# Substitutions in a nanobody designed against dTDP-4-dehydrorhamnose 3,5-epimerase

The target was a bacterial dTDP-4-dehydrorhamnose 3,5-epimerase.

Target sequence: MKYTETPIEGAVIIELEKHEDARGFFARGFCKKEFEEHGLEHEIVQCNFSKSVKKGTLRGMHYQSPPHAEVKMVRCLNGAIYDVIVDIRKDSPTYKQWFGVKLTDKDYKMLYIPKGLAHGFQTLEENSVIFYMVTENYNQQSERGVRWNDPAFDIDWPLSVTEISEKDQAFTDYYE

Starting nanobody, numbered sequentially: EVQLVESGGGLVQAGGSLRLSCVASGITLNTNYNAWYRQPPGNERDWVATIQKDKPNYADSVKGRFTVSRDNAKNTLYLQMNSLEPEDTATYYCWDNRNMIWGQGTLVTVSS

This is the structural model for those sequences.
């Protein structure tokens, strides 16, 4: 797999190395050994699917607080999403910065999201499906959020929001 | 219409310098997220530099050699590239995050 740094400290784009023939391609989608060689966390404990029917559906911004902080690895399996991370690690060189990347069912790019980042996405196509792997089980007591339109981050979302949960709209303003 | 036009590329000897410009029309570059990427021959685009709310950040391979800046009055993003190496040979693109568009690119070739 090809590993490329992003503008956010410790966040990595992971791309397939395709082995192609007349039938299509084969590519490794996850490899513990390669992750170890790149200094990436690889103890996956949960994998989740998320399907959104409407184009412009927004989910986020979510994270789990210590001691249940998670690494998240996100890939689009159907359609397309704009995947966004916000660095809320106060000691980070990229604190309060955000990064967005288009993930599609054509490229199968994966965004590796280190602990301490808030994550969300907006669908760019109807019936978009993401698959993501996490290094920590869901823990309701640790669940936290940052609002998608919080002026502290001023995230540039590509579309008007067509669907969003009440929970995701209700996060309070971010305090430092 | 929204358009990004890069310029300032060319052939340069190793150790030399170039300054790239990206002029935007149809958008404002003031406090928005702006970035430089590069595509080496036969490879995918790699991130080079970002400026977000006037805070720059750089890929490890270019830190200390490249500087990103923005002139809001001219609606222009700049990349000053110093101490160029053959590995810096690529087509350089500016990226506008709000409209999710790329410029057409400017080729930089660094010879030994």
């Amino acid at each position: 797999m090809k590993y490329t740094e992003t503008p956010i400290e410790g966040a990595v784009i992971i791309e397939l190395e395709k082995h192609e023939d007349a039938r299509g391609f084969f590519a490794r989608g996850f490899c513990k050994k390669e992750f170890e060689e790149h200094g990436l966390e690889h103890e996956i404990v949960q994998c989740n699917f998320s399907k959104s029917v409407k184009k412009g559906t927004l989910r986020g911004m979510h994270y789990q607080s210590p001691p249940h902080a998670e690494v998240k690895m996100v890939r689009c399996l159907n359609g397309a999403i704009y995947d966004v991370i916000v660095d809320i690690r106060k000691d980070s060189p990229t604190y309060k910065q955000w990064f967005g990347v288009k993930l599609t069912d054509k490229d199968y790019k994966m965004l590796y999201i280190p602990k301490g980042l808030a994550h969300g996405f907006q669908t760019l196509e109807e019936n978009s499906v993401i698959f993501y792997m996490v290094t920590e089980n869901y823990n309701q007591q640790s669940e936290r959020g940052v609002r998608w339109n919080d002026p502290a981050f001023d995230i540039d979302w590509p579309l008007s929001v067509t669907e969003i949960s009440e929970k995701d709209q209700a996060f309070t303003d971010y305090y430092e | 219409e929204v358009q990004l036009v890069e310029s300032g590329g060319g052939l340069v000897q190793a150790g030399g310098s170039l300054r790239l410009s990206c002029v935007a029309s149809g958008i404002t570059l003031n406090t928005n997220y702006n970035a430089w990427y590069r595509q080496p021959p036969g490879n995918e685009r790699d991130w080079v530099a970002t400026i977000q709310k006037d805070k720059p950040n750089y890929a490890d391979s270019v830190k200390g050699r490249f500087t990103v800046s923005r002139d809001n009055a001219k609606n222009t993003l700049y990349l000053q590239m110093n101490s160029l190496e053959p590995e810096d040979t690529a087509t350089y693109y500016c990226w506008d995050n709000r409209n999710m568009i790329w410029g057409q690119g400017t080729l930089v070739t660094v010879s030994s």

All structures and effects on binding were computed, and none was measured experimentally.

## 1. T50V and Q52E

The CDR2 substitutions T50V and Q52E lowered predicted affinity. They removed a hydroxyl and added a negative charge, but neither design could be placed reliably on the target, so no contacts explained the difference. The starting design remained the running best.

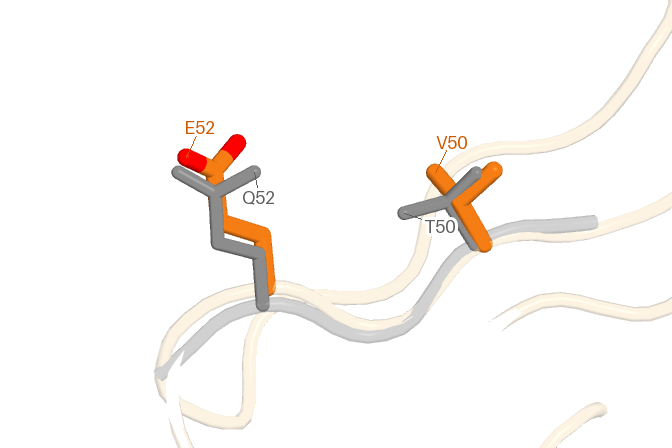
T50V and Q52E, with old side chains gray and new ones orange; target residues, blue in other close-ups, are too distant to appear. Dashes in these pictures mark polar contacts in a single prediction; some don't hold up in repeat predictions, and the text doesn't count them.

## 2. T50K and N97F

With T50K in CDR2 and N97F in CDR3, the design scored below the running best and was dropped. Its binding mode was also uncertain, leaving the roles of the new charge and aromatic ring unresolved.

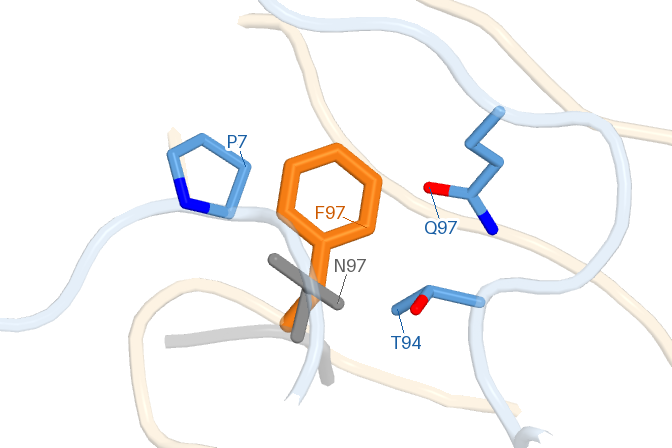
N97F near target Pro7, Thr94 and Gln97, with the old binder overlaid on the new pose.

## 3. Y33Q

Predicted affinity increased with Y33Q in CDR1. The model now gave a well-defined complex, in which binder Gln33 hydrogen-bonded to the backbone of Trp98, on a target strand. A flexible amide probably suited this backbone site better than a bulky phenol. The variant became the running best.

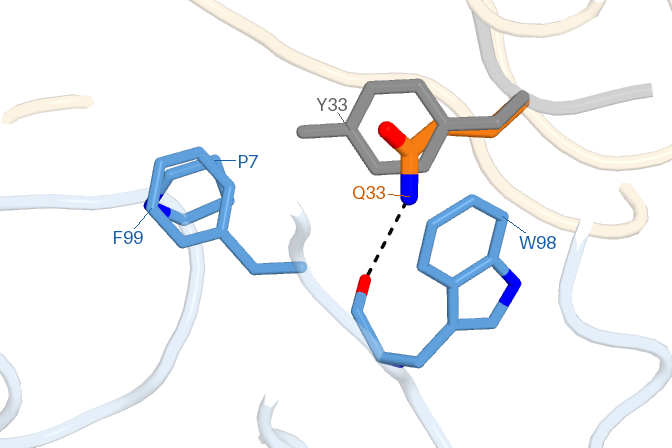
Y33Q with target Pro7, Trp98 and Phe99.

## 4. N34M and N57F

Computed binding went up with N34M and N57F, and both were kept. Binder position 34 had no persistent target contact before or after. In CDR2, Asn57 had hydrogen-bonded to the backbone of target Pro7, whereas Phe57 lay against target Thr94 and Gln97.

The nanobody also shifted. Its Thr50 gained packing and a hydrogen bond with target Gln97, and its Gln52 bonded to the backbone of target Lys96. Framework Trp47 left target Glu5 and Thr6, while framework Glu44 moved away from the like-charged target Glu15. Better CDR2 seating and less repulsion may have helped, although neither substitution could be credited alone.

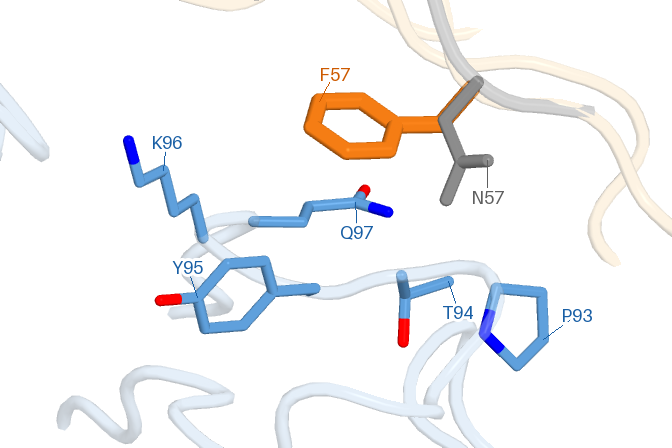
N57F beside target Pro93 to Gln97, with the old binder overlaid on the new pose.

## 5. Q33L and K53R

Combining Q33L with K53R decreased predicted affinity sharply, and the pair was discarded. Binder Gln33 had rested against target Trp98 and bonded to its backbone, while binder Lys53 had formed a salt bridge with target Asp154. The variant had no dependable placement. Leucine's inability to form a side-chain hydrogen bond was a plausible cause, though the bulkier arginine may have contributed.

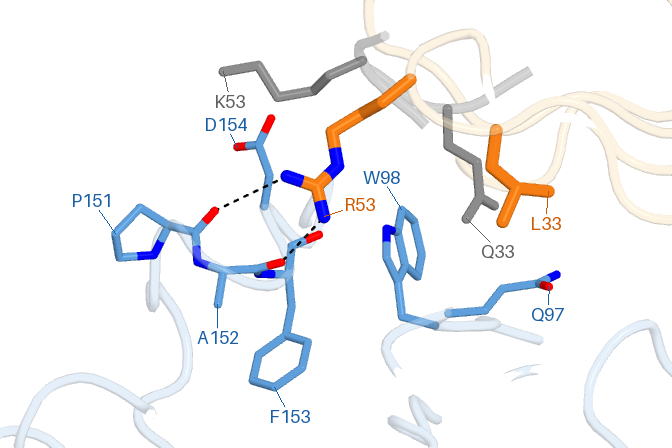
Q33L and K53R with target Gln97, Trp98 and Pro151 to Asp154.

## 6. K55M and R98G

The variant carrying K55M and R98G scored above the running best and replaced it. Binder Lys55 had only grazed target Tyr95 and Lys96, whereas Met55 settled against Lys96, perhaps benefiting from having no positive charge. In CDR3, Gly98 gave up the arginine's salt bridge to target Asp156 and merely brushed that residue and Pro158.

Binder Lys53 gained a hydrogen bond to the backbone of target Pro151, while binder Asp96 came near the like-charged target Asp156. The gains apparently outweighed the electrostatic costs, but the substitutions' separate shares were unknown.

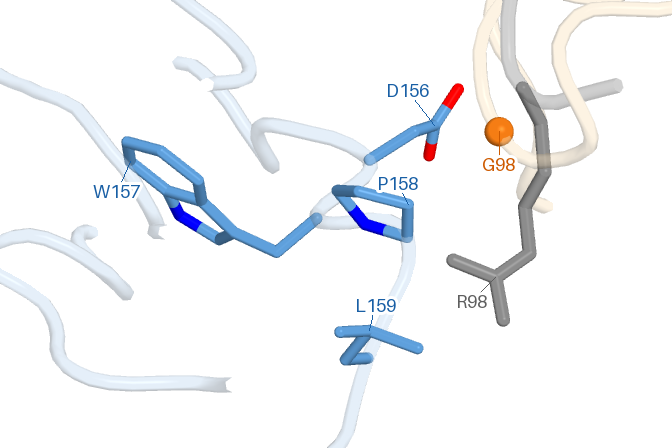
R98G with target Asp156, Trp157, Pro158 and Leu159.

## 7. Q52K and F57M

Computed binding went down steeply with Q52K and F57M, so neither was retained. Binder Gln52 had hydrogen-bonded to the target backbone at Lys96, Trp98 and Phe153, and binder Phe57 had covered target Thr94 and Gln97. No reliable complex emerged afterward. Lysine cannot both donate and accept hydrogen bonds as an amide does, and methionine lacks a flat ring; either difference could have mattered.

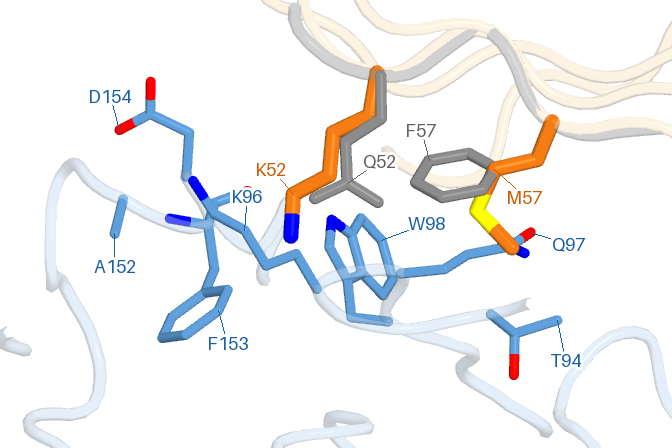
Q52K and F57M overlaid on the earlier pose, near target Thr94, Lys96, Gln97, Trp98 and Phe153.

## 8. T50L and Q52Y

Together, T50L and Q52Y scored far below the running best and were set aside. The variant's position on the target was unresolved. Leucine lacked the hydroxyl through which binder Thr50 had bonded to target Gln97, and tyrosine replaced the backbone-binding amide of binder Gln52. Larger, less polar side chains may have fitted this network poorly.

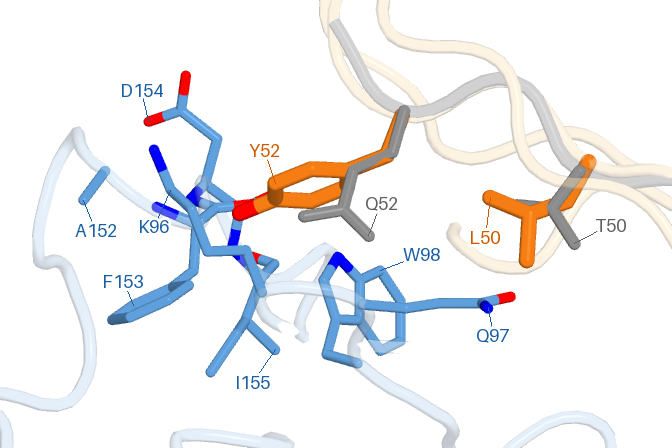
T50L and Q52Y overlaid on the earlier pose, near target Lys96, Gln97, Trp98 and Phe153.

## 9. N99Q

The CDR3 substitution N99Q increased predicted affinity and was carried forward. Neither asparagine nor the longer glutamine touched the target consistently, so the contacts did not explain the gain.

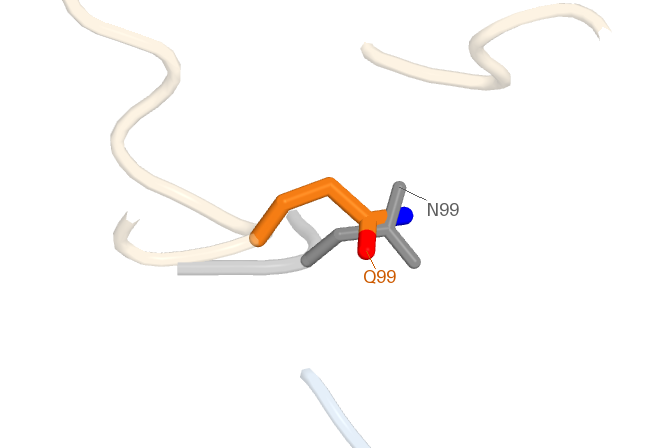
N99Q, with no target residue near enough to be drawn.

## 10. Q52Y and F57I

A large decrease in predicted affinity followed Q52Y and F57I, leaving the running best unchanged. The model no longer settled on a binding mode. As in step 7, the binder had lost both the amide that bonded to the target backbone and the ring that met target Thr94 and Gln97. Since position 52 was never changed alone, its importance remained an inference.

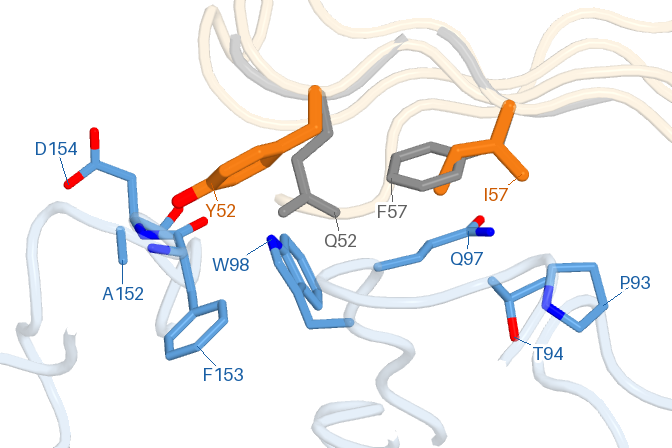
Q52Y and F57I overlaid on the earlier pose, near target Thr94, Gln97, Trp98 and Phe153.

## 11. Q33R

On its own, Q33R sent computed binding far down and was rejected. Binder Gln33 had packed and hydrogen-bonded with target Trp98, while its main chain bonded to target Asp156. With arginine, the complex became poorly defined. Alongside the tyrosine and leucine variants, this suggested that the site preferred a neutral, polar side chain of moderate size.

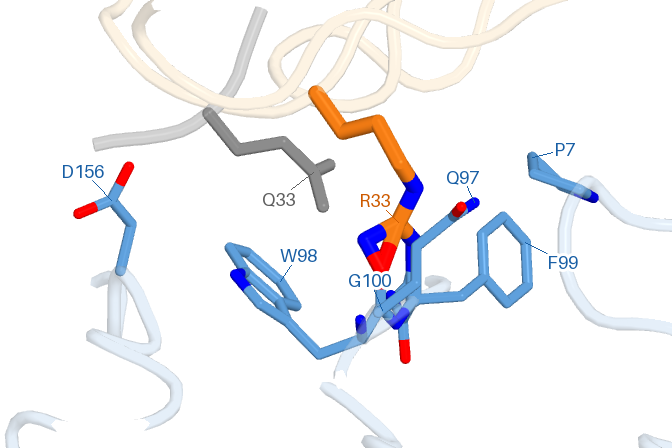
Q33R with target Pro7, Gln97 to Gly100, and Asp156.

## 12. N32R

With N32R in CDR1, the design scored above the running best and took its place. Binder Asn32 had hydrogen-bonded to target Asp156 and the backbone of Asp154. Arg32 simply leaned against Asp156, while binder Gln52 gained packing with target Gln97. A positive charge may have suited this acidic loop, but no salt bridge was modelled for Arg32, and the contacts explained the gain only partly.

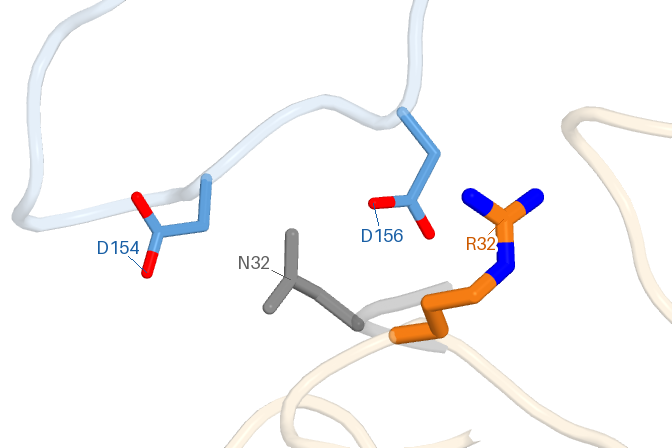
N32R with target Asp154 and Asp156.

## 13. F57Y and G98N

Predicted affinity decreased greatly with F57Y and G98N, and both were dropped. Binder Tyr57 kept phenylalanine's contacts, reached target Tyr95 and hydrogen-bonded to the backbone of Tyr95 and Gln97. Where glycine had made only glancing contact, binder Asn98 bonded to the backbone of target Asp156 and Trp157.

However, binder Lys53 lost its salt bridge to target Asp154, and binder Arg32 and Met55 lost their packing against target Asp156 and Lys96, respectively. The new hydrogen bonds may have come at the expense of the wider fit.

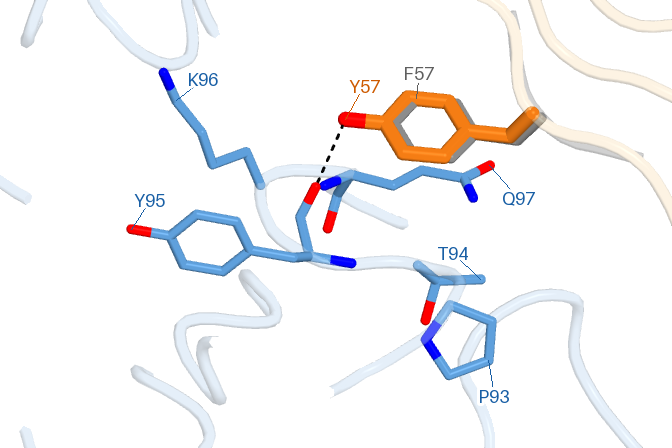
F57Y with target Pro93 to Gln97.

## 14. N97K

The N97K variant scored far below the running best and was not kept. Binder Asn97 had hydrogen-bonded to target Tyr82 and the backbone of Gly100, while nestling against Trp98 and Gly100. Lysine yielded no trustworthy placement, probably because a long, charged chain could not reproduce the short amide's interactions.

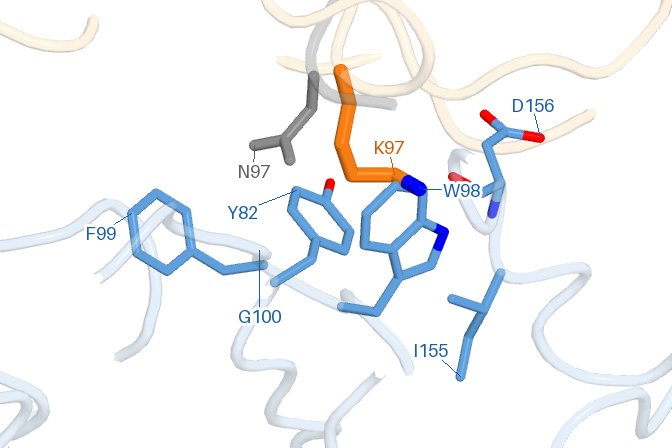
N97K overlaid on the earlier pose, near target Tyr82, Trp98 and Gly100.

## 15. G98Q

Computed binding went down with G98Q, so glycine stayed. Binder Gln98 replaced faint contacts with packing along target Asp156 to Pro158 and a hydrogen bond to the Trp157 backbone. Meanwhile, binder Lys53 lost its salt bridge, and binder Arg32 and Gln52 lost packing with target Asp156 and Gln97, respectively. The resemblance to step 13 suggested that a side chain here disturbed more valuable contacts elsewhere.

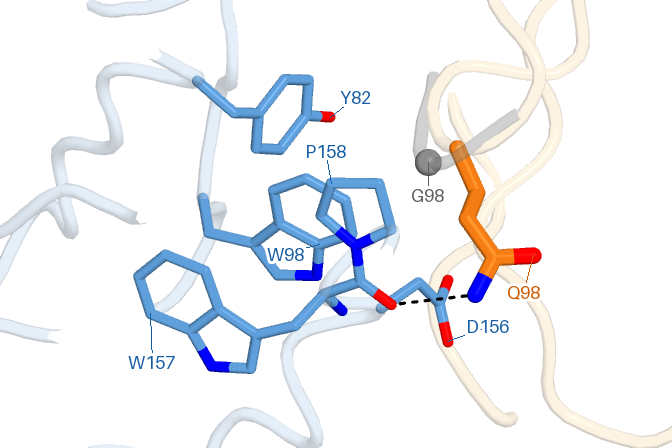
G98Q with target Tyr82, Trp98 and Asp156 to Pro158.

## Final design and target preferences

The overall best, from step 12, carried N32R, Y33Q, N34M, K55M, N57F, R98G and N99Q. It scored far above the start, with a confidently predicted interface.

Final sequence: EVQLVESGGGLVQAGGSLRLSCVASGITLNTRQMAWYRQPPGNERDWVATIQKDMPFYADSVKGRFTVSRDNAKNTLYLQMNSLEPEDTATYYCWDNGQMIWGQGTLVTVSS

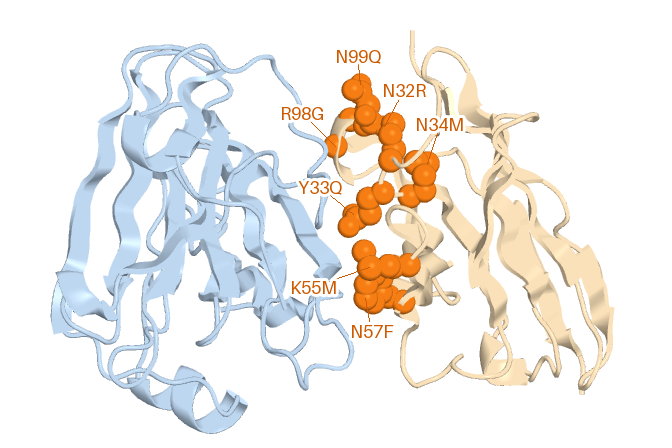
The final complex, with the target pale blue, the binder pale orange and side chains differing from the start as orange spheres.

The predictions favored neutral, polar binder residues along the target strands around Tyr82, Gln97 and Trp98. The amides of binder Gln33, Gln52 and Asn97 engaged the target backbone, and the Thr50 hydroxyl met target Gln97. Single substitutions supported Gln33 and Asn97 most directly.

Around this core, the favored binder placed positive Arg32 and Lys53 by target Asp156 and Asp154, and hydrophobic Met55 and Phe57 against target Thr94, Lys96 and Gln97. Untested contacts completed the interface: binder Glu44 formed a salt bridge with target Lys2, binder Trp47 met target Pro7, and binder Met100 lay against target Tyr82 and Lys102.

The predictions disfavored charged or hydrophobic replacements for the core amides. They also preferred glycine at binder position 98, where variants with more local contacts had lower predicted affinity.